A protein surface that mixes charged side chains with hydrophobic ones poses an awkward problem: a binder has to cover the greasy parts without stranding a charge away from water. The target here was such a protein, a HicA family toxin from a type II toxin-antitoxin system of Alphaproteobacteria, and the binder was a nanobody of 126 residues.

Target sequence: MTQIEKLYARLVKNRAAMRFADFERILKSFGFTLDRINGSHHIYKHPTVPRRLSIQPRGGQAKPYQIDQFLDMVEEFGLEMKK

Starting nanobody: EVQLVESGGGVVQPGGSLRLSCAASGFDFDVYPMYWYRQAAGIERELIASIGILGRTRYVDSVKGRFTISRDNSENTMYLQMNSLRAEDTGLYYCAKHKTLPKLGLFPKSTDNIVWGQGTLVTVSS

In silico complex, binder last:
């Protein structure tokens, strides 16, 4: 299991302890690209997802509900990690 | 070692009900979407229901409203409640998951990367 796969497994299992930078690495591994930054919000897009994902840190950490938004997109659109 | 063990199959009359269970071990159940497939004689295995890690469910049209998929992460177990059973529901029912974590879709595109249980037989006959 690769480092990014281990990080993803941790994200799924324990959302409350995910660093924001690690969450961004996971998004990129699923094919999201940064669209723009508005203040503290990092707005991501994906070619197969018809909506944006807006994320922002809370004390350097990812917000659990934003992680849940990402996971819902993965399930809804059948997203996969890039090879 | 990854194990998926189905149980709860049996013989039932049309209109009857069965509840299938899938006991999972050897992997972190919480982080995998889980699937039920079935295989009738002479037909490829077909996906019938799926449940995501957040509890989102999907069903094929032929079972919608009659079957309910659920999971209990504390017991590492997935269930399929089957109501209003019909003769065409007869077949071997398989619990399934992706081999690796990155595949989280609720409708897998192929079976190449699927781990299967042994199956439990459901027979619907008068």
């Amino acid at each position: 299991m690769t480092q990014i796969e281990k990080l993803y497994a941790r994200l799924v299992k324990n959302r409350a302890a995910m660093r924001f930078a690690d969450f961004e690495r996971i998004l990129k591994s699923f094919g999201f690209t940064l669209d723009r930054i508005n203040g503290s919000h990092h707005i991501y897009k994906h070619p197969t997802v018809p909506r944006r994902l807006s994320i922002q840190p809370r004390g350097g950490q990812a917000k659990p509900y934003q992680i849940d938004q990402f996971l819902d997109m993965v399930e809804e659109f059948g997203l996969e990690m890039k090879k | 070692e990854v194990q998926l063990v189905e149980s709860g199959g049996g013989v039932v009359q049309p209109g009857g009900s069965l509840r299938l269970s899938c006991a999972a071990s050897g992997f972190d159940f919480d982080v995998y979407p889980m699937y039920w497939y079935r295989q009738a004689a002479g037909i490829e295995r077909e996906l019938i229901a799926s449940i995501g890690i957040l509890g989102r469910t999907r069903y094929v049209d032929s079972v919608k409203g009659r079957f309910t998929i659920s999971r209990d992460n504390s017991e590492n177990t997935m269930y399929l409640q089957m109501n209003s059973l019909r003769a065409e529901d007869t077949g071997l029912y398989y619990c399934a998951k992706h081999k690796t974590l990155p595949k989280l879709g609720l409708f897998p595109k192929s079976t190449d990367n699927i781990v299967w249980g042994q199956g439990t037989l459901v027979t619907v006959s008068s």

Numbering runs sequentially along each chain and follows no antibody scheme. All structures and binding effects described here were computed, and none was measured. Each round made one or more swaps in the baseline, the best design up to that point.

Round 1 combined D28P in CDR1 with L106T in CDR3, and computed binding went down. The model could not place either the starting nanobody or this variant reliably on the toxin, so there were no contacts to explain the loss. The starting design remained the baseline.

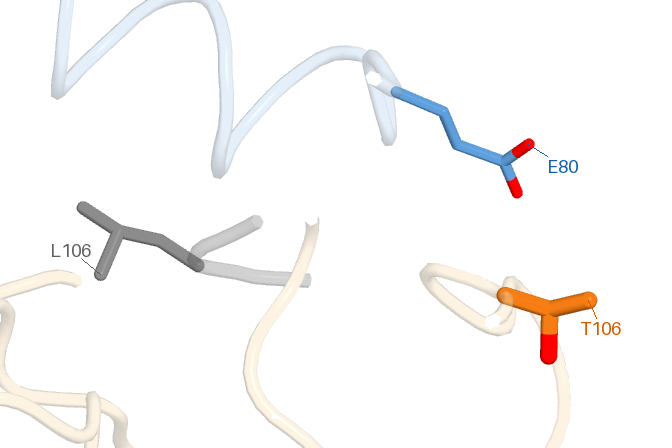
L106T near target E80, with the old binder laid onto the new pose, the old side chain in gray, the new one in orange and target residues in blue. These views use one predicted model apiece and draw its polar contacts as dashes; the discussion ignores those that don't recur across predictions.

Round 2 tried R58Y/K103R, in CDR2 and CDR3, and the pair was predicted to be neutral. One swap traded a positive charge for an aromatic ring and the other kept its charge. The binding geometry was still uncertain, and neither was retained.

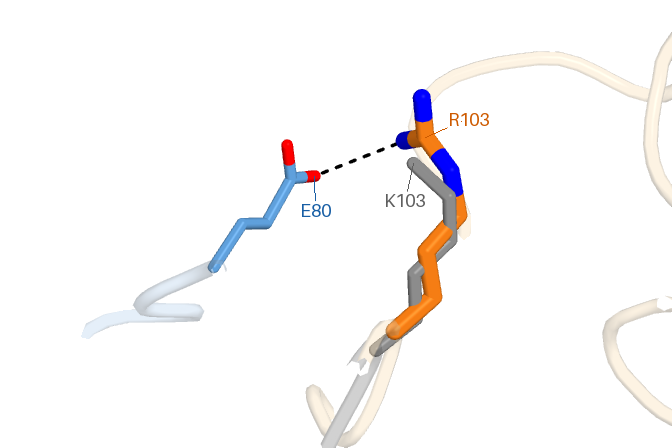
K103R, shown with target E80.

In round 3, D30G/I53L left computed binding about where it was. This variant did settle into a defined position: L53 in CDR2 lay against target V12 and hydrogen-bonded through its backbone to target E75, while G30 in CDR1 made no consistent contact. With no predicted gain, the baseline stood.

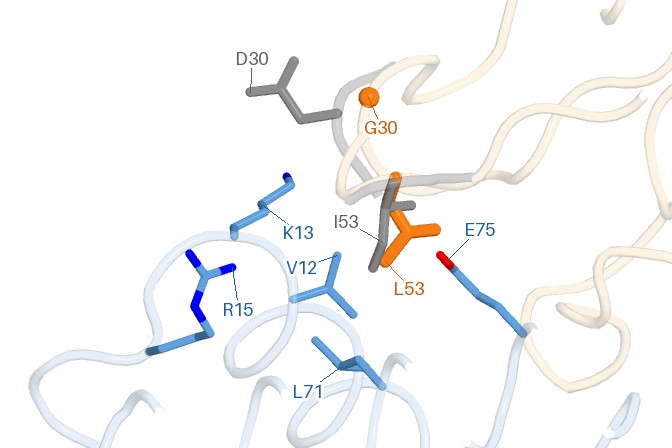
I53L and D30G, with target V12, K13, R15, L71 and E75.

Round 4 made the CDR3 swap P102G, and the design was predicted to bind better. Where the proline version had no reliable placement, G102 formed a backbone-to-backbone hydrogen bond with M81 in a loop of the target. Proline has no amide hydrogen and restricts the chain, so glycine may have freed CDR3 to pair with that loop. This design became the baseline.

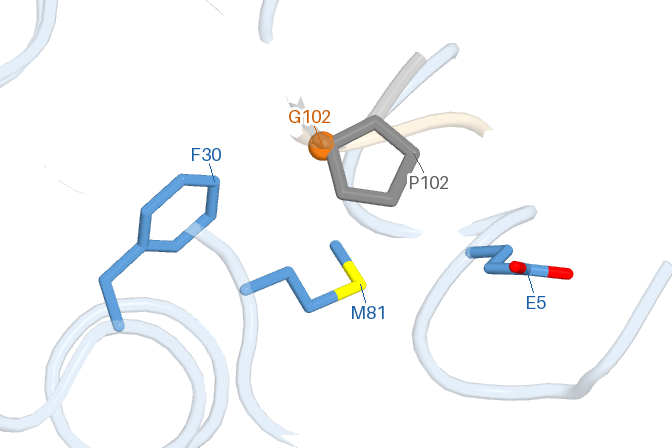
P102G, with target E5, F30 and M81.

With D28T in round 5, the nanobody was less likely to bind, by the model. D28 in CDR1 had rested against target K13 and formed a salt bridge with it. The neutral threonine only grazed that lysine, and binder D30 lost its contact with it too. Removing the charge pair was the probable cost, and D28 stayed.

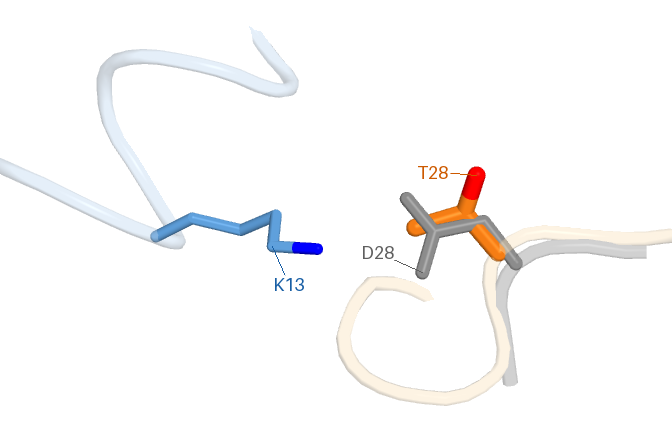
D28T, shown with target K13.

Round 6 introduced D30S/T100D, and computed binding went up. D30 had leaned on target K13, whereas S30 just brushed V12 and K13. Position 100 in CDR3 had no lasting target contact before or after. Further along that loop, binder K103 gained a hydrogen bond to the backbone of target M81, and binder L104 gave up touching target V74 while its backbone bonded to target E80. The benefit may therefore have been indirect, and it could not be assigned to either swap. Both were carried forward.

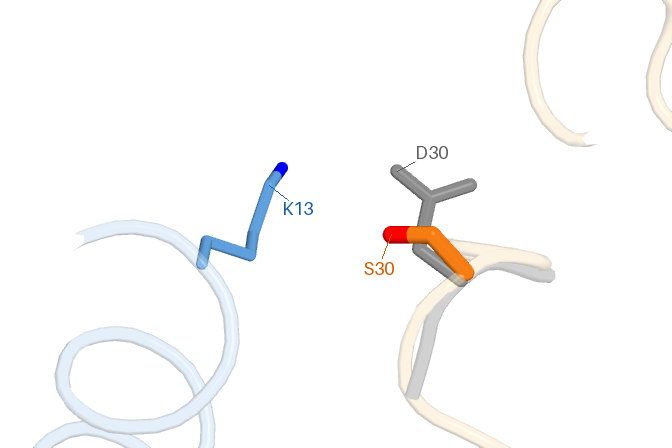
D30S, shown with target K13.

K103N, in round 7, was predicted to be strongly deleterious. The asparagine sat against target E80 but lacked the lysine's hydrogen bond to the M81 backbone. Binder L104 also lost its backbone bond to E80 and instead met target Y8 and V74. That new hydrophobic contact apparently did not pay for the disturbed pairing of the loops, and the baseline kept K103.

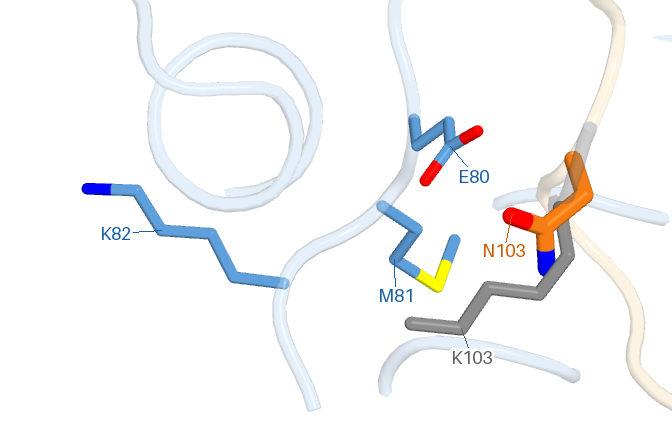
K103N, with target E80, M81 and K82.

Round 8 paired R56A in CDR2 with L106I in CDR3, giving a design predicted to bind worse. R56 had lain along target E75, which alanine scarcely reached. Residue 106 only skimmed E75 as either leucine or isoleucine. Losing a long, positive side chain beside an acidic stretch of helix was a plausible cause, though the swaps were not separated. Both were dropped.

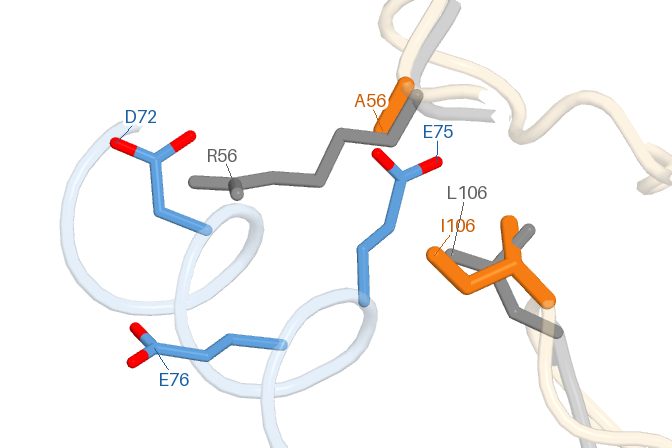
R56A and L106I, with target D72, E75 and E76.

Round 9 tested K103N/L104G, and computed binding was essentially unchanged. N103 again lay against target E80 without the bond to M81. G104 hardly met E80 and lacked the leucine's backbone bond to it, and binder D28 no longer nestled against target K13. These losses did not explain the result. Since K103N alone had been so costly on the same baseline, the glycine seemed to compensate, but the pair was not adopted.

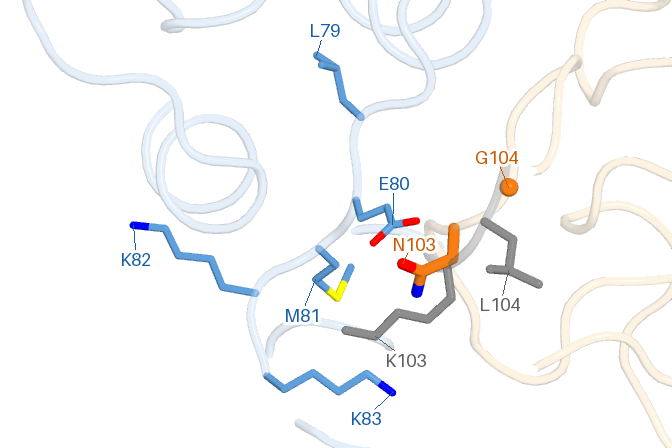
K103N and L104G, with target L79, E80, M81, K82 and K83.

The swap in round 10 was I53V, which was predicted to be neutral. Like isoleucine, valine covered target V12 and made the backbone hydrogen bond to target E75. A branched hydrophobic side chain one carbon smaller seemed able to do the same job, and the baseline retained I53.

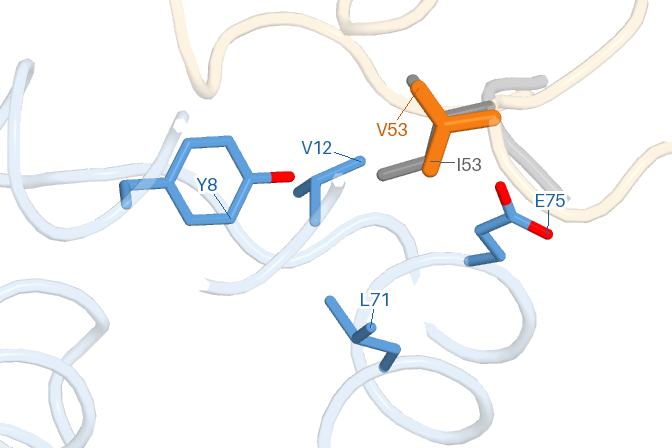
I53V, with target Y8, V12, L71 and E75.

In round 11, K99A lowered computed binding. Neither lysine nor alanine at this CDR3 position engaged the target consistently, so the interface contacts offered no explanation. The lysine might have supported the shape of the loop or supplied useful charge near an acidic surface. It was left in place.

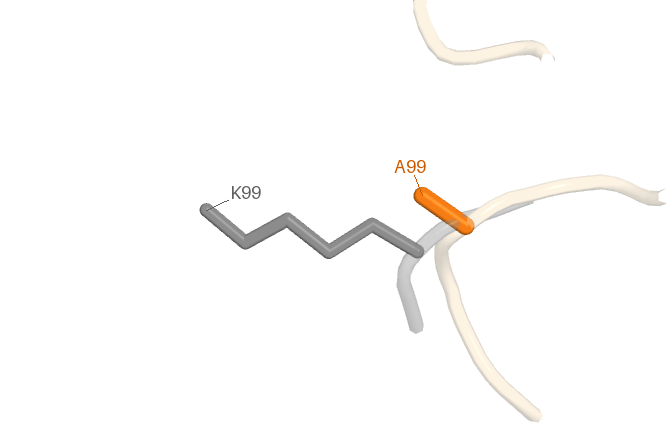
K99A, with no target residue close enough to be drawn.

Round 12 put G52R/L54Y into CDR2, and the nanobody was far less likely to bind, by the model. G52 had been at the very edge of contact with target E75. L54 had fitted against L71, D72 and E75 on the target helix, with its backbone hydrogen-bonded to E75. After the swaps, the complex could no longer be modelled with confidence. The larger side chains may have crowded the helix, though neither could be blamed individually, and both were discarded.

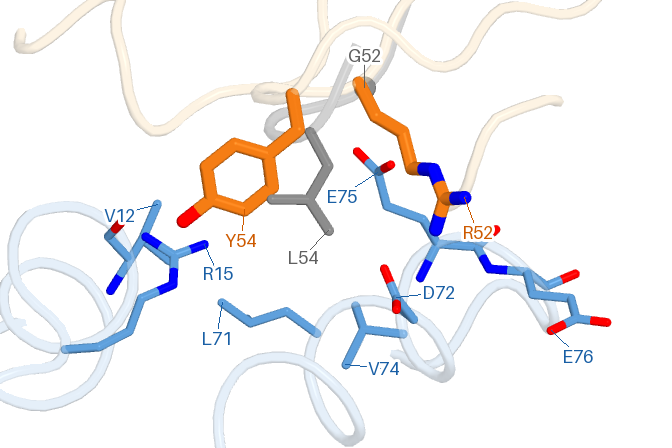
L54Y and G52R, with the variant laid onto the earlier design's pose, among target residues including L71, D72, E75 and E76.

Round 13 tried L54F by itself, and computed binding fell sharply. Phenylalanine preserved the contacts with target L71 and E75, including the backbone hydrogen bond, but left D72 and reached R15. So modest a change in contacts only partly accounted for so large a drop. Presumably the flat, bulky ring fitted this surface less well than leucine, which stayed.

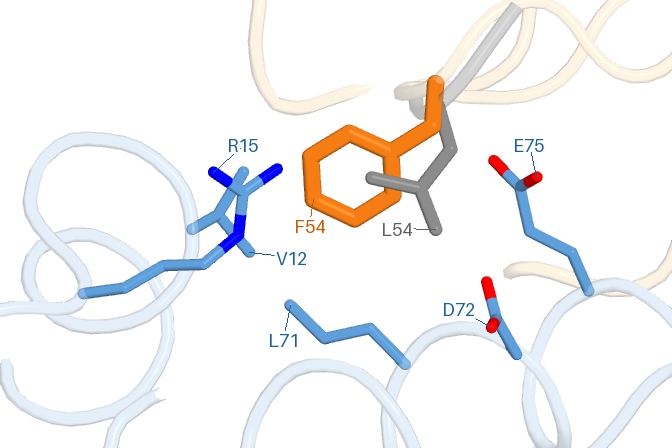
L54F, with target V12, R15, L71, D72 and E75.

L104G alone, in round 14, was predicted to be beneficial. The backbone hydrogen bond to target E80 was present both before and after, so the gain had no obvious source at this residue's contacts. Glycine may have let the loop make that bond with less strain, or removed a side chain that could draw CDR3 toward the arrangement seen in round 7. Either reading would also fit the compensation in round 9. G104 joined the baseline.

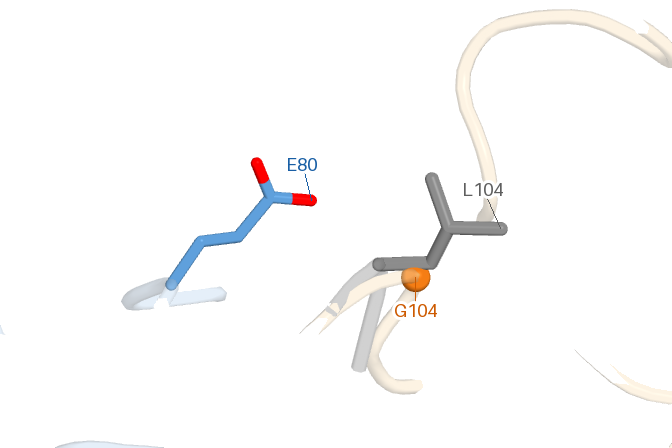
L104G, shown with target E80.

Round 15 brought in I53S/G102L, and the variant was predicted to bind much worse. S53 kept the backbone bond to target E75 and added another hydrogen bond to it, but gave up the isoleucine's packing against V12 and E75. L102 reached the hydrophobic target residues I4, Y8 and F30, at the expense of the glycine's backbone pairing with M81. Although binder P33 gained contact with E75, binder D28 lost its packing with K13, and L54 lost both its contact with D72 and its backbone bond to E75. The disturbance spanned all the CDRs and could not be pinned on one swap. Neither was kept.

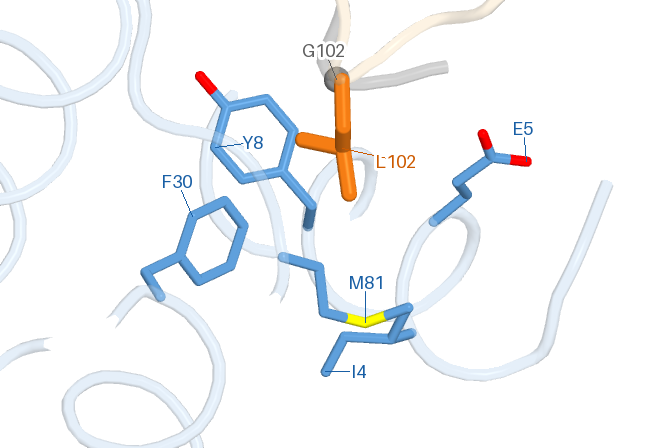
G102L, with target I4, E5, Y8, F30 and M81.

With L54D in round 16, computed binding dropped steeply. Leucine's fit against target L71, D72 and E75 was replaced by a carboxylate close to those of D72 and E75. The backbone bond from position 54 disappeared, and binder I53 lost its packing against E75. Charge repulsion probably compounded the loss of hydrophobic contact, and the baseline was unchanged.

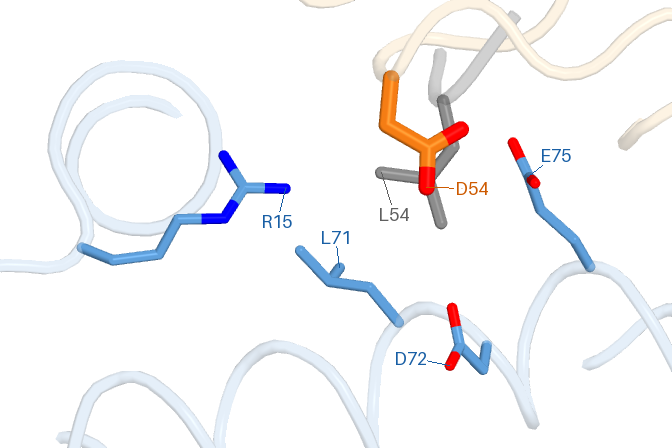
L54D, with target R15, L71, D72 and E75.

Round 17 tested R56S, which left the nanobody about as likely to bind, by the model. In this baseline R56 formed a salt bridge with target D72 and lay against E75. Serine lost the bridge but stayed in touch with E75 and hydrogen-bonded to it, while binder L106 gained packing against E75 and I53 lost it. The positive charge thus appeared dispensable, perhaps because serine offered a polar contact that the alanine of round 8 could not. R56 remained.

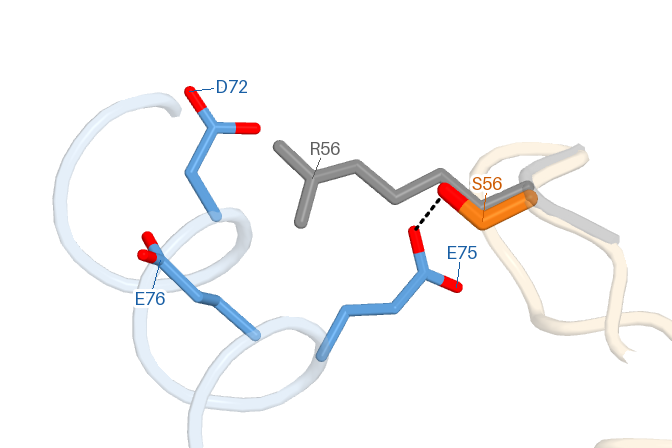
R56S, with target D72, E75 and E76.

Round 18 placed V31D in CDR1, a swap predicted to be highly deleterious. Valine had been tucked against A9, V12 and K13 on the target's first helix. Aspartate exchanged that packing for a salt bridge with K13. Elsewhere, binder R56 gained contact with target E76 and L106 with E75, while I53 lost its packing against E75. A charge pair with a lysine that already had a partner in D28 was apparently a poor return for uncovering a hydrophobic patch, and the swap was rejected.

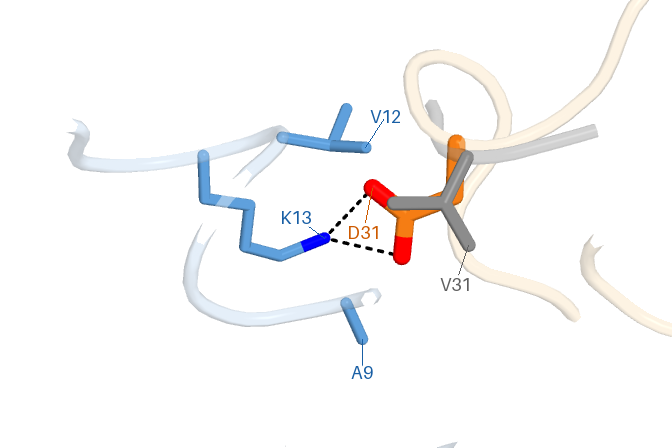
V31D, with target A9, V12 and K13.

The best design overall was the one from round 14, carrying D30S/T100D/P102G/L104G. It was predicted to bind far better than the starting nanobody, and its interface was modelled with confidence.

Final nanobody: EVQLVESGGGVVQPGGSLRLSCAASGFDFSVYPMYWYRQAAGIERELIASIGILGRTRYVDSVKGRFTISRDNSENTMYLQMNSLRAEDTGLYYCAKHKDLGKGGLFPKSTDNIVWGQGTLVTVSS

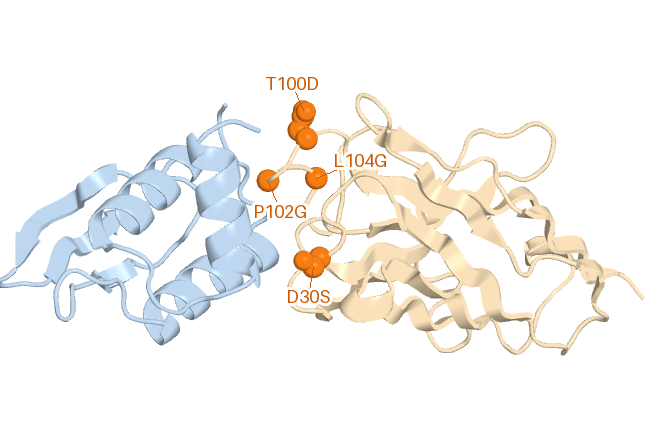
The whole final complex, with the target in pale blue, the binder in pale orange and the side chains that differ from the start as orange spheres.

Taken together, the predictions favored moderately sized aliphatic side chains against the target's helices. Binder V31 covered target A9, V12 and K13, isoleucine or valine at 53 covered V12, and L54 fitted against L71, D72 and E75, with the backbones of 53 and 54 hydrogen-bonded to E75. Binder L101 lay against target E5 and Y8, though it was never varied. Around this core, the model favored an acidic residue at 28 to meet target K13, and accepted either arginine or serine at 56 beside E75.

Against the target's E80 and M81 loop, the predictions favored hydrogen bonds involving the backbone, with glycines at binder 102 and 104 and a lysine between them. K99 was also worth keeping, despite having no steady partner on the target. The things to avoid were proline at 102, an aromatic ring or a negative charge at 54, and a negative charge at 31. More generally, a new salt bridge or hydrophobic contact did not improve computed binding when it displaced the aliphatic packing on the helices or the backbone pairing along the loop.